Editing a nanobody against an Smr domain-containing protein

The target was an Smr domain-containing protein from Burkholderiales.

Target sequence: MLQALSDEIDVESLLDTDETLSFRRDTISLEVVRKLRRGHWSLQAQLDLHGLRRDGAREALGHFISDSARLGLRCVRVIHGKGHGSPGREPVLKGRVRRWLVQKQEVLAFVQARASDGGTGALIVLLNSP

Starting nanobody, numbered sequentially along the chain: QVQLQESGGGLVQPGGSLRLSCSASGSEFRIPLMGWYRQALGKQRELVANITSNGNADYIDSVKGRFTISRDNAKNMVYLQMNSLKPEDTAVYFCNANGWFRLGDSSSGDYWGQGTQVTVSS

Computed backbone of the complex, before any changes:
Amino acid sequence: MLQALSDEIDVESLLDTDETLSFRRDTISLEVVRKLRRGHWSLQAQLDLHGLRRDGAREALGHFISDSARLGLRCVRVIHGKGHGSPGREPVLKGRVRRWLVQKQEVLAFVQARASDGGTGALIVLLNSP
Amino acid sequence: QVQLQESGGGLVQPGGSLRLSCSASGSEFRIPLMGWYRQALGKQRELVANITSNGNADYIDSVKGRFTISRDNAKNMVYLQMNSLKPEDTAVYFCNANGWFRLGDSSSGDYWGQGTQVTVSS
């Protein structure tokens, strides 16, 4: 259940090639992704990674996903920032967050947030929860 | 619904030490970032130190080498050991937790304690 996240795994081949680089498990239909993008599931929690360094953000994300699944949440938002170029130039968290999310078994799919939900600075994540 | 409670403030002579503690209760999630801020009379609140759940700590330059932040995740506690205290350290110290929140209304992404006074007499 709990698994360590890695920066070294190349997951680009697992990402959809659509304009927003979405993700779905093999068992998840494209219609589920469309529903997720349209806001079919209400957002139940969010994680804001602004200001966290890579290692802290990686751990915080892993904890957040595991805790959200344990709490039975279906749909959550991860804010990684569009960033005001923070010290260390960590506006690149967007790509890393996607790589980390595909490694969590609880994650069924994610899409880029709509403008009303954070736009290019956030992902909307569908979880496998009871 | 996260509640933060600070303790450990007080009056101390220059060169003295204090240890601040903060307990967090009511969190449904592991808290990604906890820290200490301070606000001196007539000034804006400023960061002093923060620490991630995996133990990475950051400090402002004026306290490096004198202050140590630490964290006990099992107890949801964060501590600030303050050594070699100076009059300029006099302030109300606030515990902070942030990085996540439950959605369902317009409430905040940050949680704050009520503050504990630290006074370094000159």

Every structure and binding outcome here was predicted by a model, and none was measured experimentally.

As a variant of the starting design, the initial parent, F101V with R102L was predicted to bind far more weakly. In CDR3, Phe101 had packed against target Gln46 and shared a backbone hydrogen bond with it, while Arg102 only grazed the target. The variant could not be placed confidently, leaving its contacts unknown.

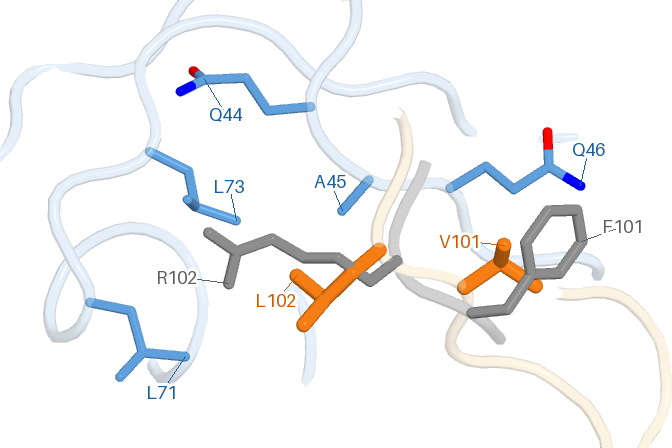
F101V and R102L with target Gln44, Ala45, Gln46, Leu71 and Leu73; close-ups show old side chains in gray, new ones in orange and target residues in blue. Only one of the repeated predictions is pictured each time, with dashes for its possible hydrogen bonds; a bond that most other predictions lack is treated as absent in the text.

Our model estimated that N54D with N56I, both in CDR2, diminished binding. Asn54 had rested against target Glu59, and Asn56 had brushed target Asp55 and Gly56. No reliable pose emerged, but an aspartate beside a glutamate could plausibly be repelled.

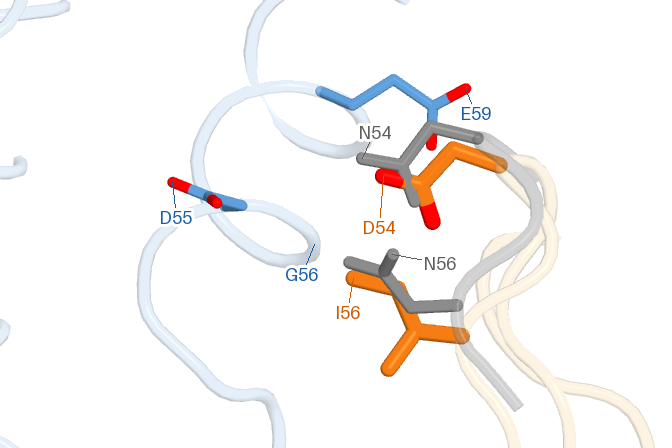
N54D and N56I with target Asp55, Gly56 and Glu59.

For N54D with N98R, the predicted verdict was a loss. Asp54 hydrogen-bonded to target Gly56 and Glu59, but brought its negative charge close to that glutamate. In CDR3, Arg98 only skimmed target His50, where Asn98 had made no steady contact. Both Asp54 variants had fared worse, consistent with repulsion outweighing the hydrogen bonds.

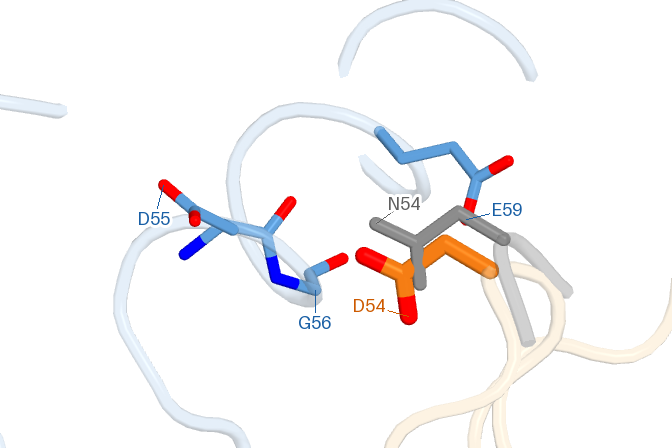
N54D with target Asp55, Gly56 and Glu59.

P32A with D58N made a much weaker predicted binder, with no dependable pose. Pro32 in CDR1 had lain against target Ala60, and Asp58 in CDR2 had formed a salt bridge with target Arg53. Alanine lacks proline's rigid ring and asparagine lacks the charge, so either edit could have been costly.

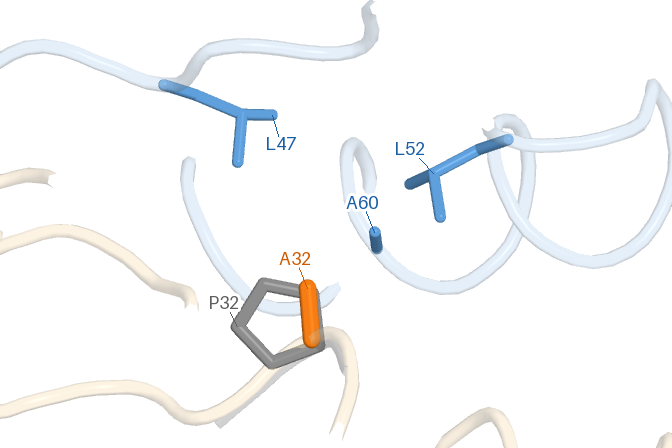
P32A, laid onto the parent's pose, with target Leu47, Leu52 and Ala60.

The model estimated that D58Q with R102Y sharply reduced binding, and it could not settle on a pose. Neutral glutamine could not preserve the salt bridge to target Arg53, though the bulky tyrosine replacing the peripheral Arg102 might also have contributed.

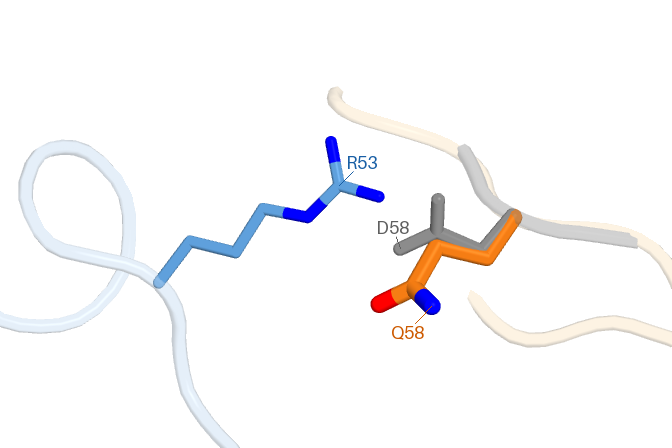
D58Q, laid onto the parent's pose, with target Arg53.

R30K with T52G was judged a large loss in predicted binding. Arg30 in CDR1 had packed on target His63 and formed a salt bridge with target Asp67, while Thr52 in CDR2 touched target Gly56. Lysine keeps the charge but lacks arginine's flat tip, and glycine removes the side chain altogether. The pose was too uncertain to show what changed.

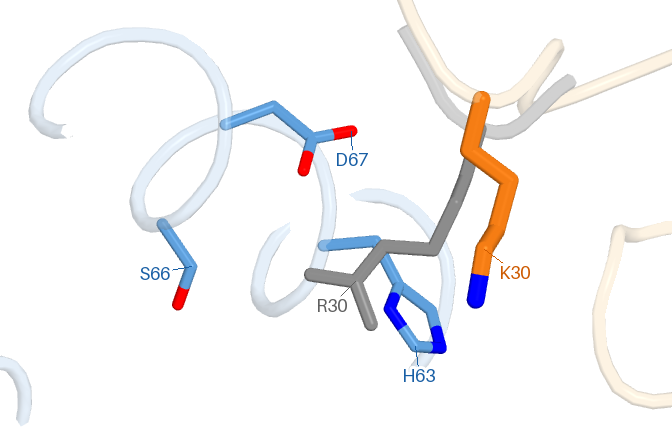
R30K with target His63, Ser66 and Asp67.

Relative to the parent, F29L with L103M was expected to bind far less well. Phe29 in CDR1 had covered a largely hydrophobic target patch including Phe64, Leu71 and Leu73. Leu103 in CDR3 had lain along target Leu43, Gln44 and Ala45, pairing backbones with Gln44. Both replacements were hydrophobic, so shape may have mattered, although no trustworthy pose was available to check.

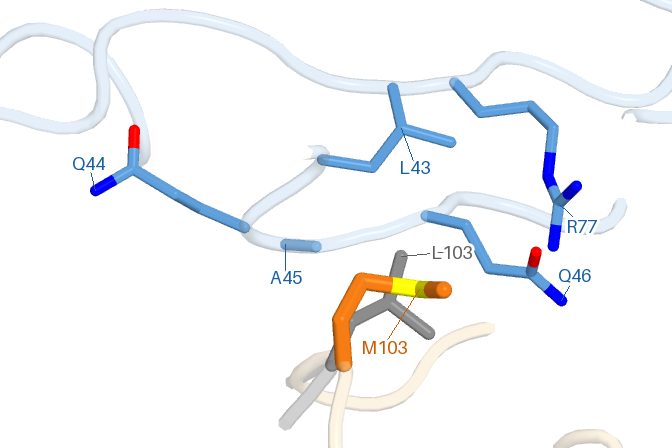
L103M with target Leu43, Gln44, Ala45, Gln46 and Arg77.

By the model's estimate, R30K with L103F greatly diminished binding, again without a credible pose. Phenylalanine may have been too bulky for Leu103's place beside target Leu43 and Ala45. However, R30K had already appeared in a poor variant, so the cause remained ambiguous.

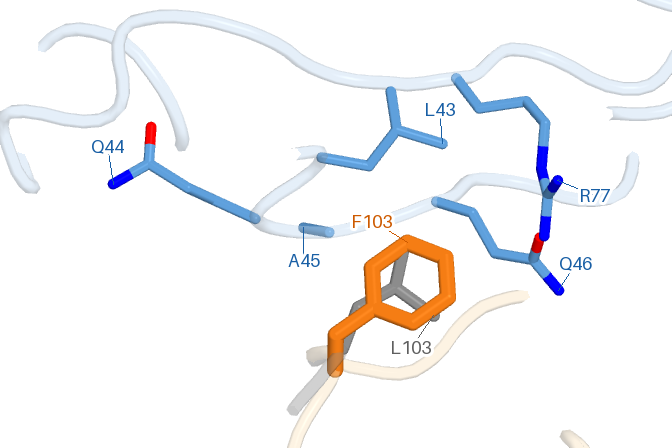
L103F with target Leu43, Gln44, Ala45, Gln46 and Arg77.

For N98R with G104S, the computed verdict was a gain, and this variant became the parent. Neither CDR3 position touched the target steadily before or after, and the binder's Phe29 lost its packing on target Ala45. The contacts did not explain the improvement; an effect on loop shape was one possibility.

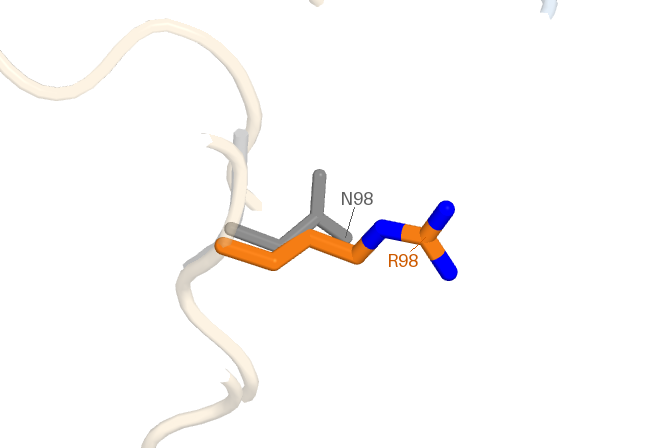
N98R, with no target residue close enough to be drawn.

N54R with G99Q gave a far stronger predicted binder, and both edits were carried forward. Arg54 kept Asn54's backbone hydrogen bond to target Glu59 and also packed against it. A positive side chain plausibly suited this acidic spot, where aspartate had fared poorly. In CDR3, Gln99 gave up Gly99's backbone bond to target Asp48 and merely grazed target Leu47.

The pose also shifted. The binder's Pro32 gained packing on target Glu59 and His63, and its Leu33 reached target Gly56. Its Glu28 let go of target Arg70 and Leu71, and its Phe29 left target Phe64. With so much moving, neither edit could take sole credit.

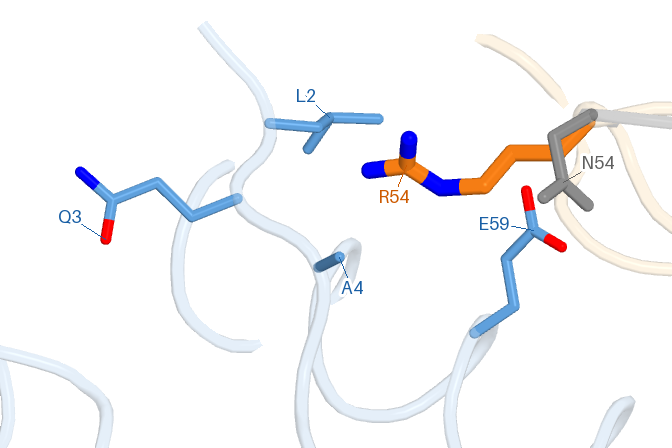
N54R, with the old binder laid onto the new pose, beside target Leu2, Gln3, Ala4 and Glu59.

The model estimated that S53N with D58E left binding about unchanged, so the parent stayed. In CDR2, Asn53 lost Ser53's side-chain hydrogen bonds to target Glu59 and His63, but kept the backbone bond to Glu59 and packed on His63. Glu58 still lay against target Arg53, though without the salt bridge and close to the like charge of target Asp55. These apparent costs had little net effect.

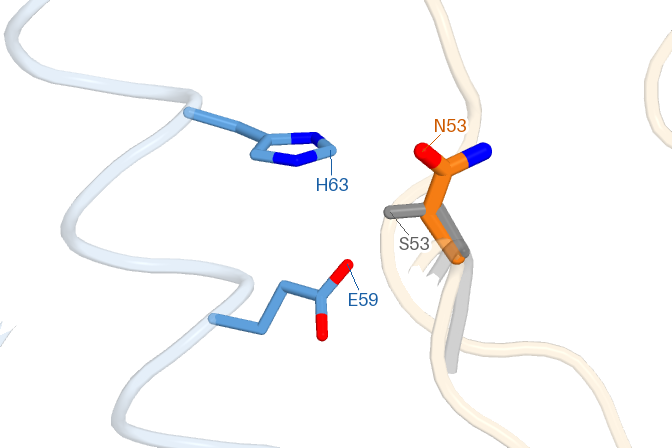
S53N with target Glu59 and His63.

N56I with F101V was scored as a gain in predicted binding and became the parent. Ile56 packed on target Asp55, where Asn56 no longer had steady contact. Val101 lost the ring's packing on target Gln46 but kept the backbone bond, suggesting that the ring was dispensable here. Each edit had earlier belonged to a losing pair, so its companion or the parent evidently mattered.

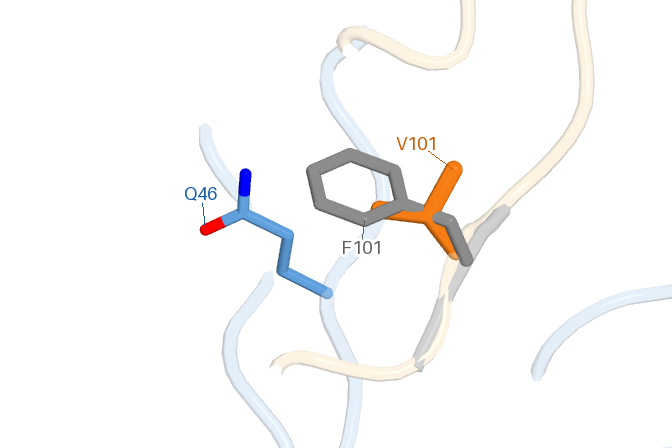
F101V with target Gln46.

Against this parent, S53R with Y59W was predicted to bind about equally well and was not kept. Arg53 in the binder retained only the backbone bond to target Glu59, forming no salt bridge. Further along CDR2, Trp59 just brushed the target's Arg53, as Tyr59 had, so the larger ring added no grip.

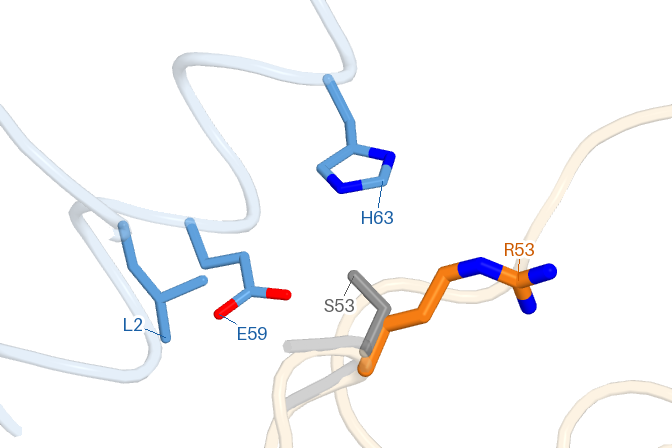
S53R with target Leu2, Glu59 and His63.

Our model estimated that P32A with R102Y weakened binding. Pro32 had packed on target Glu59, Ala60 and His63, whereas Ala32 reached only Ala60. Tyr102 gained packing on target Leu73, but the binder's Phe29 lost target Asp67 and Leu71, and its Ser53 lost a hydrogen bond to target Glu59. Either the smaller residue or the new ring might have unsettled these contacts.

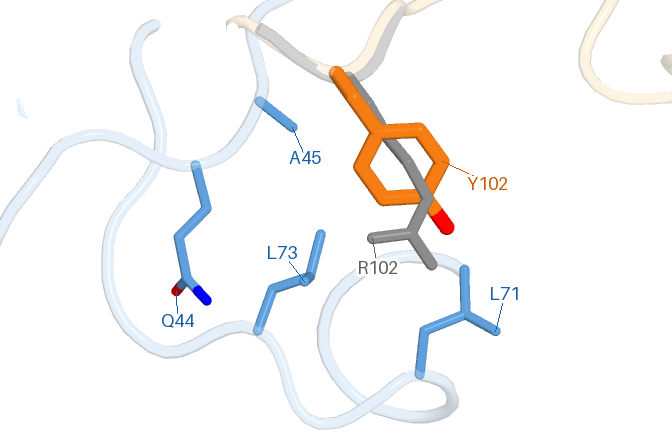
R102Y with target Gln44, Ala45, Leu71 and Leu73.

For S53A with D58E, the predicted verdict was neutral, and the parent remained. Ala53 kept only the backbone bond to target Glu59, while Glu58 again packed on target Arg53 without a salt bridge, near target Asp55. Three different replacements for Ser53 had now been tolerated, suggesting that its backbone mattered more than its side chain.

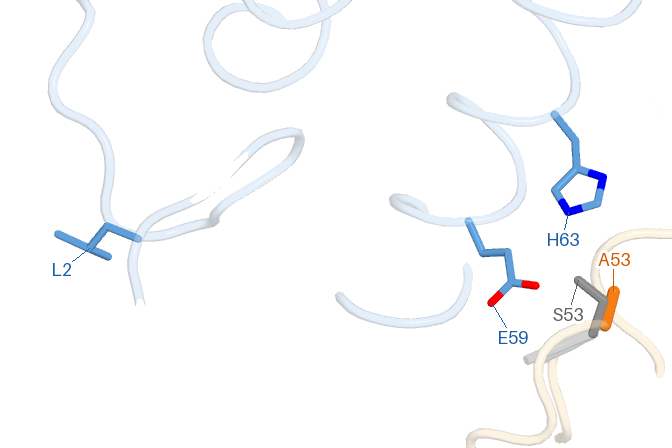
S53A with target Leu2, Glu59 and His63.

F29D with R54V made a far weaker predicted binder than the parent. Phe29 had packed on target Asp67 and Leu71, but Asp29 held no steady contact, plausibly because an acid suits neither neighbor. Val54 still touched target Glu59 but lost Arg54's backbone bond to it and the packing on target Leu2. The binder's Pro32, Thr52 and Ser53 also lost contacts with Glu59, while its Tyr59 gained a backbone bond to target Arg53. The damage could not be divided between the edits.

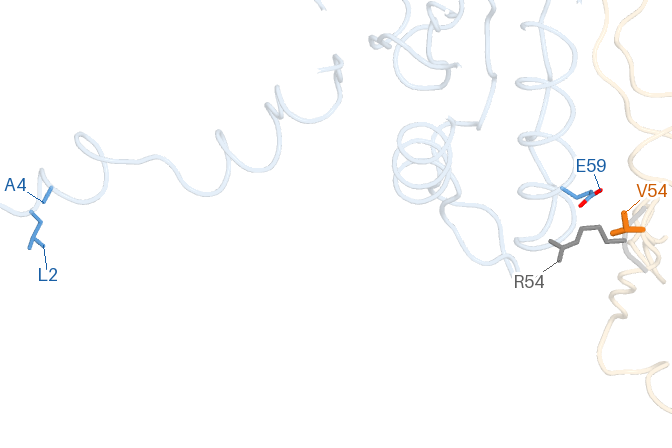
R54V with target Leu2, Ala4 and Glu59.

The best design therefore carried N54R, N56I, N98R, G99Q, F101V and G104S. It had a confidently modelled interface and was predicted to bind far better than the starting nanobody.

Final sequence: QVQLQESGGGLVQPGGSLRLSCSASGSEFRIPLMGWYRQALGKQRELVANITSRGIADYIDSVKGRFTISRDNAKNMVYLQMNSLKPEDTAVYFCNARQWVRLSDSSSGDYWGQGTQVTVSS

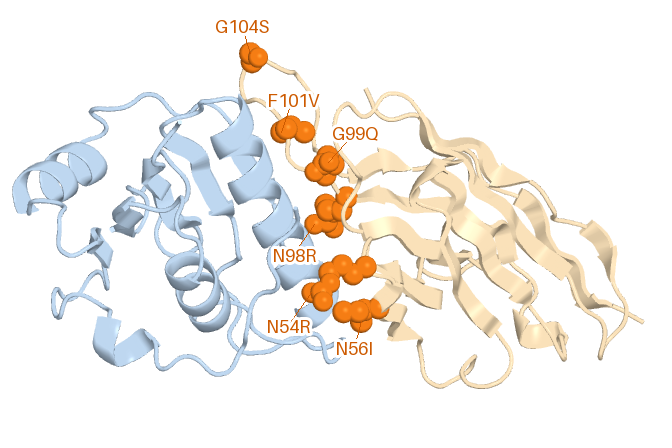
The final complex, with the target in pale blue, the binder in pale orange and side chains differing from the start as orange spheres.

The predictions favored a binder that surrounded helical target residue Glu59, using Pro32, Thr52, the backbone at 53 and a long, positive side chain at 54. Nearby, they favored isoleucine at 56 against target Asp55 and an acid at 58 facing target Arg53. Along the target's strand, the binder's Val101 and Leu103 paired backbones with Gln46 and Gln44, and its Arg98 ultimately bonded to the backbone of target Asp48 and His50. Aromatic binder residues covered the hydrophobic surface: Phe29 met target Leu71, and Trp100, never edited, packed on target Leu47, Phe64 and Leu71.

Binder position 53 tolerated varied side chains. The predictions disfavored variants that put an acid at 29 or 54, shrank Pro32, removed Thr52's side chain, neutralized Asp58, or replaced Phe29, Arg30, Arg102 or Leu103. Because every edit came in a pair, these preferences remained inferences.